# Mutational analysis of a nanobody designed against an Eimeriidae acyl-CoA-binding protein

Target, acyl-CoA-binding protein from Eimeriidae (possibly one domain of it): MLSEFEKAVEFVRKPVDGHSPSTAQKLRFYGLYKQATVGDNETPEPSFYQLEAKQKWKAWADFKGMDKEAAQQEYIKELDKSTPNWREHTQ

Starting nanobody (VHH): QVQLQESGGGLVQPGGSLRLSCAASGSPIGLYRNGWYRQPPGKQREWVATISESDRTLYADSVKGRFAISRDNAKNTVYLQMNDLKPEDTAVYYCNAQRGGVKSWGQGTQVTVSS

A model of the two together, with the target as the first chain:
């Protein structure tokens, strides 16, 4: 049985009803996912010319300090806001 | 090993304020990542706020702008200032301290927001 967090992650990875998250929403989901599964970002900041890598690095680093349980809860809350009926599309 | 004791809970009217304290003993609180959680009646415990070892603060969206977490290392105490309280803030509030995968929790303090 998948946890509610695991169900939320699966939903976010798959397109539903033609709706797609914005670039900003994708970065927020990424950052919360990494914080929830890995914890704090202890990796070196990417070089200035690696723009996409820096965006993802910062999206994760912005949650430094949040424990994993809190990050899971915040991930689900973000999905609830963006897609209130998402649970109806999961099993 | 750190021991935690919350205080400052009580009954307050909507729009009111409370300051919760989390007094630590047995170890300096500043070595830990500290958090406040709450468990509303009949609901699962939910995260409220965090203050990291380096004083970075983070808040749940439902409390941003109304609640402030802080730490006073000299008093070995973590605080939660709660302003503009609403009925949905009614819960048992728990503080914790976490280091190296080990968590310590207080016993909780009841906050009731009701007219």
């Amino acid at each position: 049985m998948l946890s509610e967090f695991e169900k939320a992650v699966e939903f976010v990875r798959k397109p539903v009803d033609g709706h797609s998250p914005s670039t900003a929403q994708k970065l927020r989901f990424y950052g919360l996912y990494k914080q929830a599964t890995v914890g704090d970002n202890e990796t070196p900041e990417p070089s200035f010319y690696q723009l996409e890598a820096k965006q993802k690095w910062k999206a994760w680093a912005d949650f430094k300090g949040m424990d994993k349980e809190a990050a899971q809860q915040e991930y689900i809350k973000e999905l609830d806001k963006s897609t209130p009926n998402w649970r109806e599309h999961t099993q | 090993q750190v021991q935690l004791q919350e205080s400052g809970g009580g009954l307050v009217q909507p729009g009111g304020s409370l300051r919760l304290s989390c007094a630590a003993s047995g170890s300096p609180i500043g070595l830990y990542r500290n958090g406040w959680y709450r468990q509303p009646p009949g609901k699962q415990r939910e995260w409220v706020a965090t203050i990291s070892e380096s004083d970075r603060t983070l808040y749940a969206d439902s409390v941003k702008g109304r609640f402030a977490i802080s730490r006073d290392n000299a008093k070995n105490t973590v605080y939660l200032q709660m302003n503009d309280l609403k009925p949905e803030d009614t819960a048992v509030y728990y503080c914790n301290a976490q280091r190296g995968g080990v968590k310590s929790w207080g016993q909780g303090t009841q906050v009731t927001v009701s007219s």

Residues are numbered sequentially along each chain, not by an antibody scheme. All structures and binding outcomes were predictions, with no affinity measurements behind them.

The site comprised the target's K64–D67 loop, the flanking helices and nearby D40. In the starting model, the nanobody's R33 (CDR1) formed a salt bridge with target D40 and hydrogen-bonded to the G65 backbone. In CDR2, R56 hydrogen-bonded to the backbone of target D62 and K64, while L58 lay against F63, G65 and M66. From the framework, Y37 hydrogen-bonded to target D67, W47 covered M66, A70 and E74, and R45 and D61 paired with E69 and K81, respectively.

Each design was made by mutating the incumbent, the best nanobody up to that point, and was compared with it.

## 1. S52->T

The CDR2 mutation S52->T was predicted to be neutral, and the incumbent stayed. Threonine, like serine, only grazed target G65, so its extra methyl group seemed to add little. Elsewhere, nanobody K103 gained a salt bridge with target D67, while R33 lost its hydrogen bond to G65.

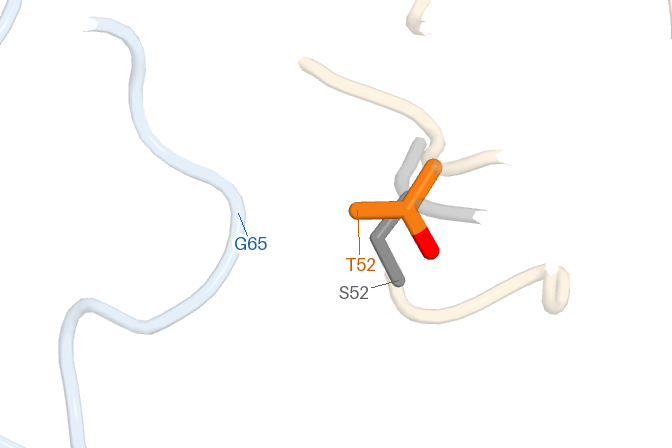
S52->T beside target G65, with the old side chain in gray, the new one in orange and target residues in blue. The close-ups each come from a single predicted structure, whose polar contacts are dashed; the text goes by what most predictions agree on, which may be fewer bonds.

## 2. R33->Y, T50->L and L58->Y

Together, R33->Y, T50->L and L58->Y produced a large predicted loss and were discarded. No reliable pose emerged. All three original residues had faced target G65, so crowding there was plausible, although no single mutation could be blamed.

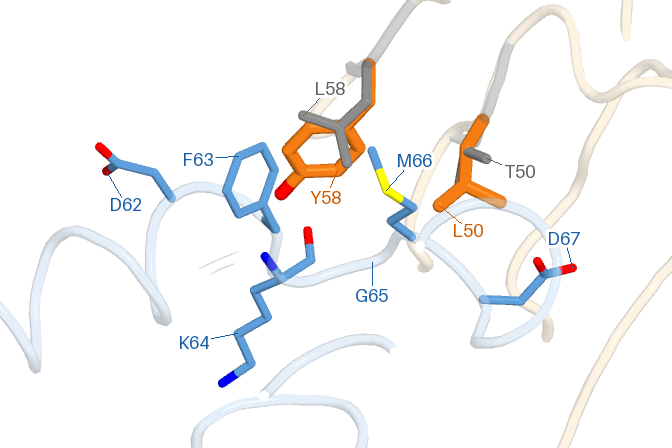
L58->Y and T50->L, overlaid on the incumbent's pose, with target D62–D67.

## 3. R33->N

R33->N left predicted binding about the same and was not adopted. Asparagine still rested against target G65 but gave up the backbone hydrogen bond and the D40 salt bridge. New contacts, from nanobody T50 to target G65 and from K103 to D67, may have compensated, although R56 and L58 also lost some of theirs.

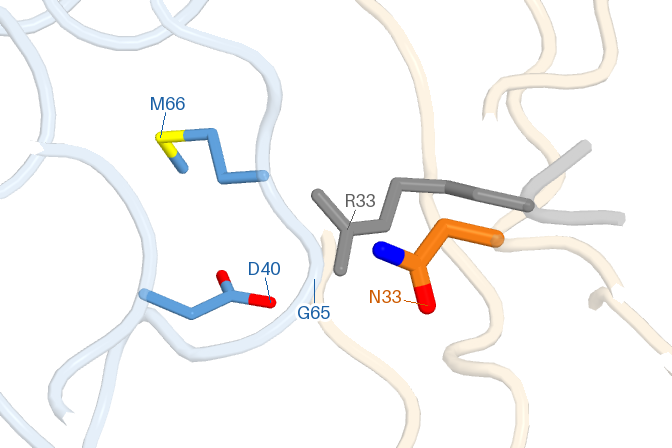
R33->N with target D40, G65 and M66.

## 4. L58->A

L58->A was predicted to diminish binding and was rejected. Leucine had covered target F63, G65 and M66, a patch that a lone methyl group probably could not fill. The variant's placement on the target was uncertain.

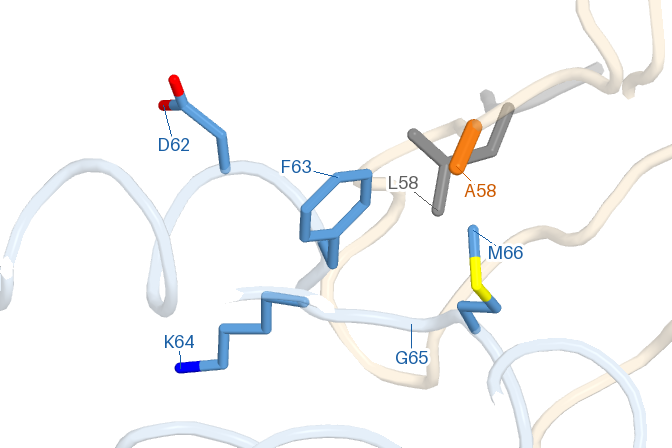
L58->A with target D62–M66.

## 5. S52->K

With S52->K, the modelled interface deteriorated sharply, leaving the incumbent in place. No dependable pose was found, but a long, charged side chain may have fitted poorly where serine had just reached target G65.

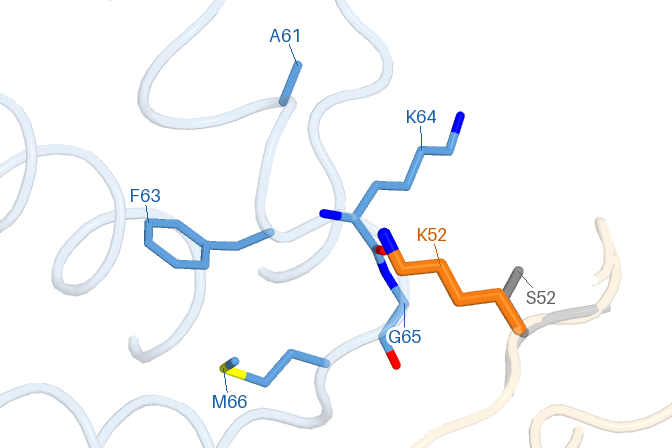
S52->K, overlaid on the incumbent's pose, with target A61 and F63–M66.

## 6. R33->Q

R33->Q was predicted to be deleterious and was dropped. Glutamine could not reproduce arginine's salt bridge with target D40, and its position was left unresolved. Asparagine had also lacked the charge yet was tolerated, a difference the contacts did not explain.

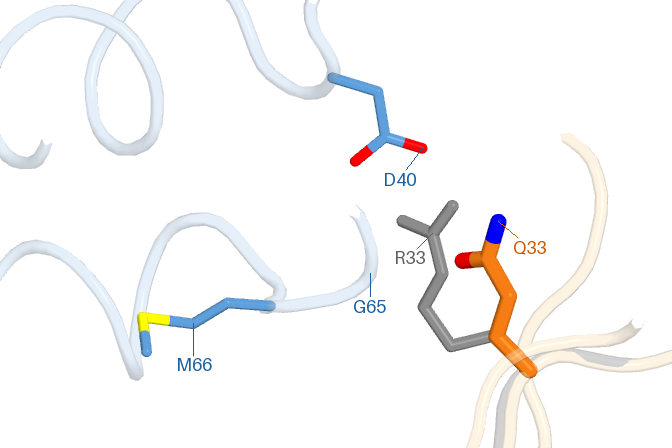
R33->Q, overlaid on the incumbent's pose, with target D40, G65 and M66.

## 7. R33->M, Q98->L and K103->I

A large predicted loss followed R33->M combined with the CDR3 mutations Q98->L and K103->I, and none was kept. The design, which could not be placed reliably, substituted hydrophobic groups for polar ones near target D40, D67 and E69. That mismatch with an acidic surface was a possible cause, but the individual effects were inseparable.

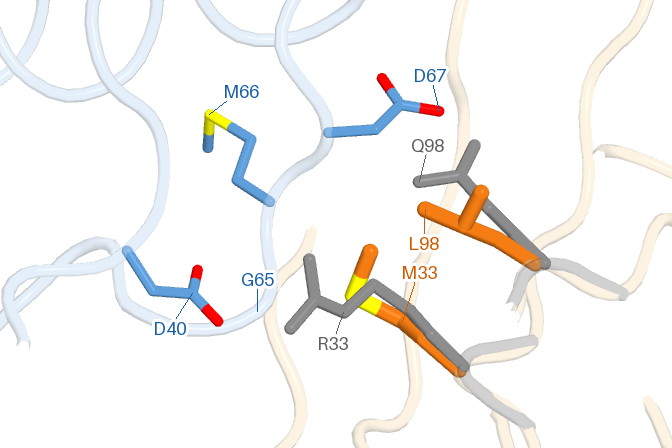
R33->M and Q98->L, overlaid on the incumbent's pose, with target D40 and G65–D67.

## 8. R33->D

The charge reversal R33->D was predicted to weaken binding and was set aside. No trustworthy geometry was obtained, but a carboxylate in place of arginine may have repelled target D40, the former salt-bridge partner.

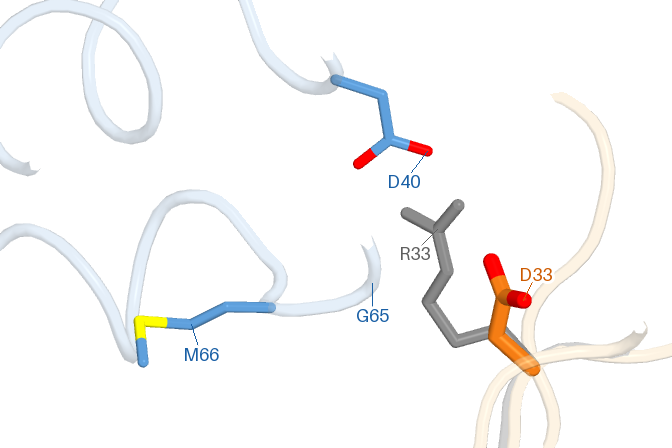
R33->D, overlaid on the incumbent's pose, with target D40, G65 and M66.

## 9. S52->Y, R56->Y and L58->M

The CDR2 combination S52->Y, R56->Y and L58->M was predicted to be strongly deleterious and was not retained. The original residues had lined target D62–M66, with R56 supplying backbone hydrogen bonds. Lost bonding or aromatic bulk could have contributed, but the pose was too uncertain to tell.

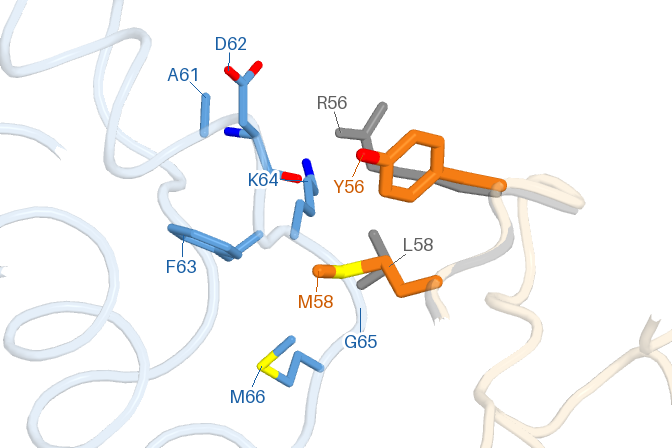
L58->M and R56->Y, overlaid on the incumbent's pose, with target A61–M66.

## 10. L58->F

L58->F was predicted to boost binding, and this design became the incumbent. Phenylalanine met the same target residues as leucine, F63, G65 and M66, and its broad ring probably covered them more fully, consistent with the loss on alanine. Nanobody Y37 and S52 also settled against target E69 and G65, respectively, while R56 eased away from K64.

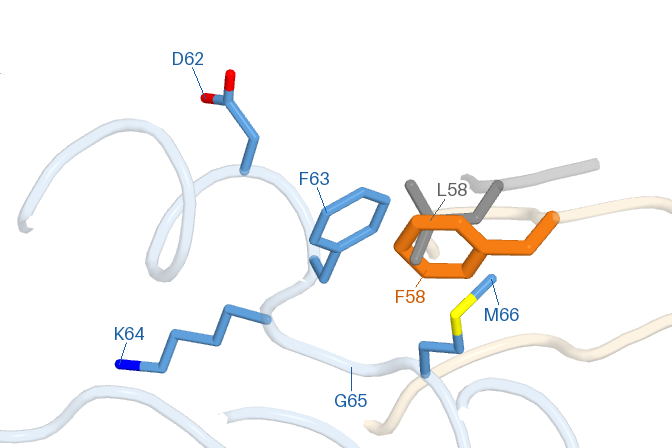
L58->F with target D62–M66.

## 11. T50->H

T50->H, in CDR2, brought a severe predicted loss and was discarded. In the incumbent, threonine hydrogen-bonded to target D67. The variant had no well-defined pose, possibly because an imidazole ring was too large for the space beside the loop.

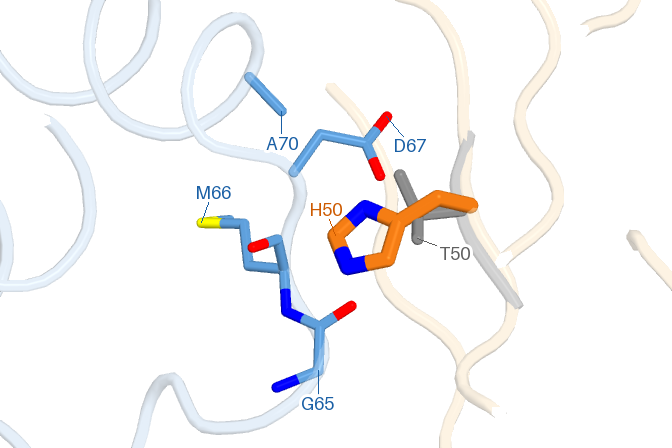
T50->H, overlaid on the incumbent's pose, with target G65–D67 and A70.

## 12. K103->L

The modelled interface deteriorated greatly with K103->L, so lysine was retained. It formed a salt bridge with target E69 in the incumbent, which leucine could not replace. Although the variant's pose was unreliable, the result suggested that this acidic spot favored a positive partner.

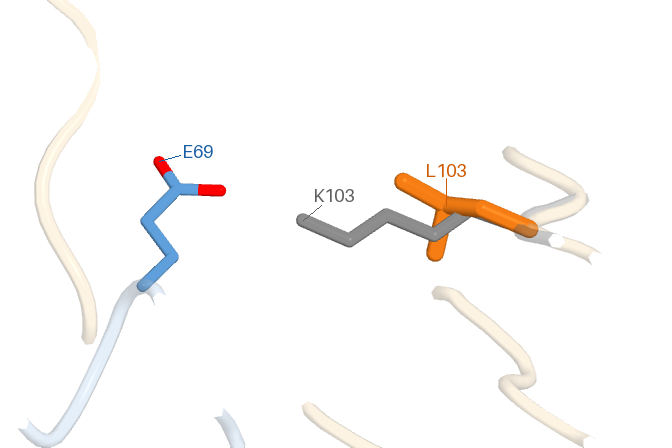
K103->L, overlaid on the incumbent's pose, with target E69.

## 13. G101->D

The CDR3 mutation G101->D was predicted to be beneficial and was carried forward. Neither glycine nor aspartate touched the target consistently, so the contacts did not explain the gain. Replacing a flexible glycine may have restrained the loop.

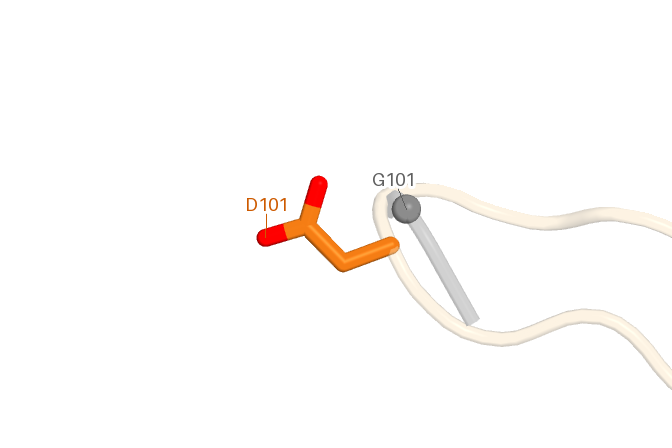
G101->D, with no target residue near enough to be drawn.

## 14. T50->V

With T50->V, the modelled interface improved, giving a new incumbent. Valine surrendered the hydrogen bond to target D67 and lightly brushed G65–D67 and A70. Nanobody W47 meanwhile gained close contact with target Q73 and a hydrogen bond to E74. Since valine is about the size of threonine, this result and that for histidine suggested that compactness mattered more than hydrogen bonding.

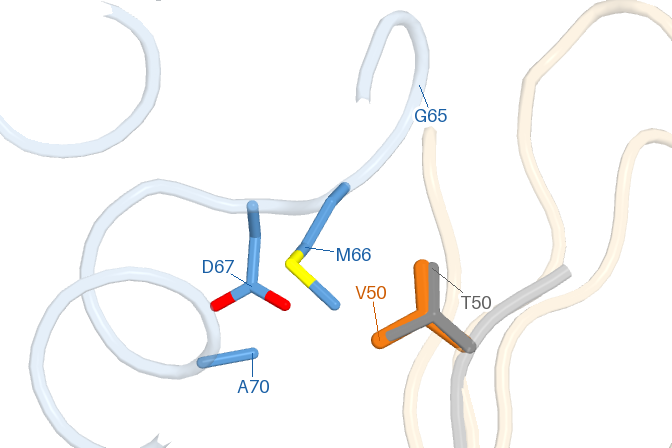
T50->V with target G65–D67 and A70.

## 15. P28->T, R33->K and K103->R

The combination of P28->T, R33->K and K103->R was predicted to be neutral, and the incumbent stood. Position 28, in CDR1, remained out of steady contact. K33 preserved the salt bridge with target D40 but not the G65 hydrogen bond, and R103 preserved the bridge with E69. Nanobody Q98 and D101 gained polar contacts with target K68, perhaps offset by nanobody E53 approaching the like-charged D40.

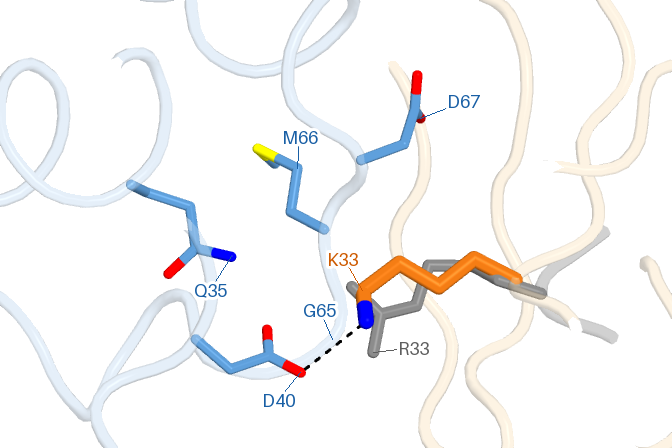
R33->K with target Q35, D40 and G65–D67.

## 16. S52->A, D55->G and G100->N

S52->A, D55->G and G100->N jointly gave a predicted gain, and all were adopted. Alanine sat against target G65 as serine had, while positions 55 (CDR2) and 100 (CDR3) made no lasting target contact before or after. Nanobody D101 acquired a salt bridge with target K68. This may have helped, but no single mutation could be credited.

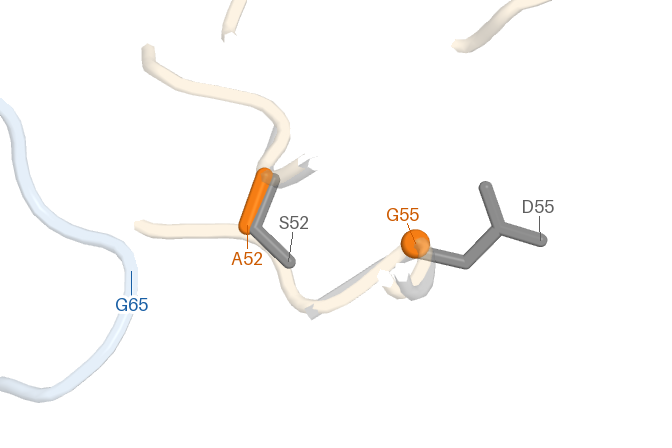
S52->A and D55->G with target G65.

## 17. A52->N

A52->N was predicted to diminish binding greatly and was rejected. Alanine had fitted against target G65, whereas the variant lacked a credible pose. As with lysine, the likely difficulty was a side chain extending too far toward the target backbone.

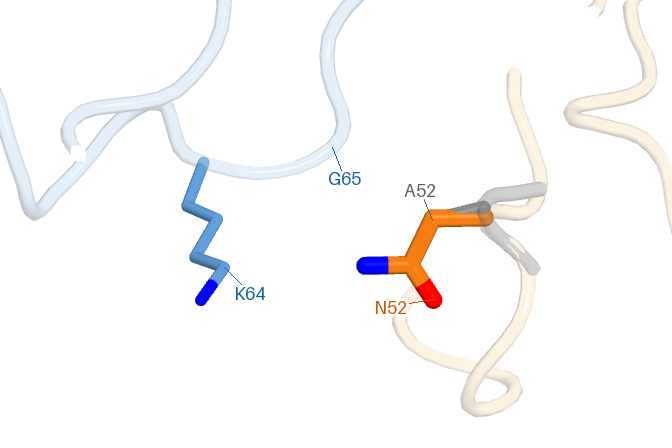
A52->N with target K64 and G65.

## 18. R33->L

R33->L caused a large predicted loss, and the incumbent was unchanged. Arginine had paired with target D40 and hydrogen-bonded to the backbone of G65 and M66. The variant could not be positioned with confidence, and a branched hydrocarbon was probably ill suited to these polar surroundings.

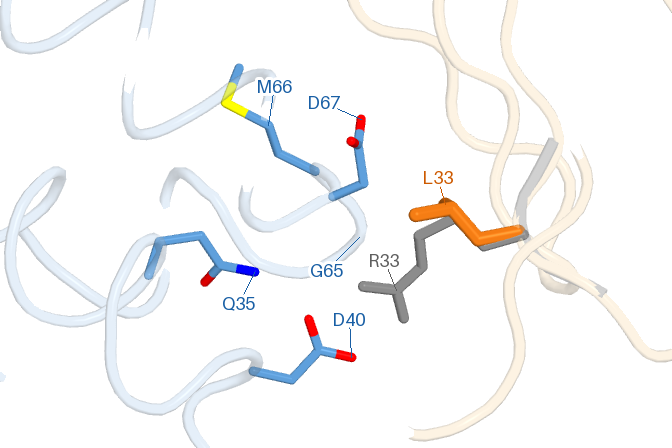
R33->L, overlaid on the incumbent's pose, with target Q35, D40 and G65–D67.

## The resulting nanobody and the target's preferences

Design 16 was the best overall, carrying T50->V, S52->A, D55->G, L58->F, G100->N and G101->D. Its interface was modelled with confidence, and it was predicted to bind far better than the starting nanobody.

Final sequence: QVQLQESGGGLVQPGGSLRLSCAASGSPIGLYRNGWYRQPPGKQREWVAVIAESGRTFYADSVKGRFAISRDNAKNTVYLQMNDLKPEDTAVYYCNAQRNDVKSWGQGTQVTVSS

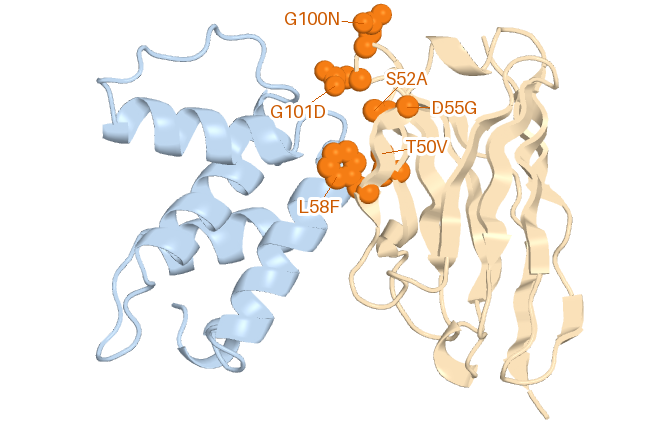
The final complex, with the target in pale blue, the nanobody in pale orange and side chains that differ from the start as orange spheres.

The predictions favored a close fit around target F63–D67. At nanobody position 58, phenylalanine did better than leucine, and alanine did worse. Positions 50 and 52 favored compact residues: valine at 50, and alanine, serine or threonine at 52.

Around this core, the models favored complementary charges. Nanobody R33 paired with target D40 and bonded to the loop backbone, although asparagine was tolerated, as was lysine within a combination. Position 103 favored a positive side chain opposite target E69, and nanobody D101 and D61 paired with target K68 and K81. The nanobody's Y37, R45 and W47 engaged target D67–E74, and R56 held the D62 and K64 backbone, but none of these was mutated alone, nor was D61.

The predictions argued against histidine at nanobody position 50, lysine or asparagine at 52, glutamine or aspartate at 33, and hydrophobic replacements at 33 or 103.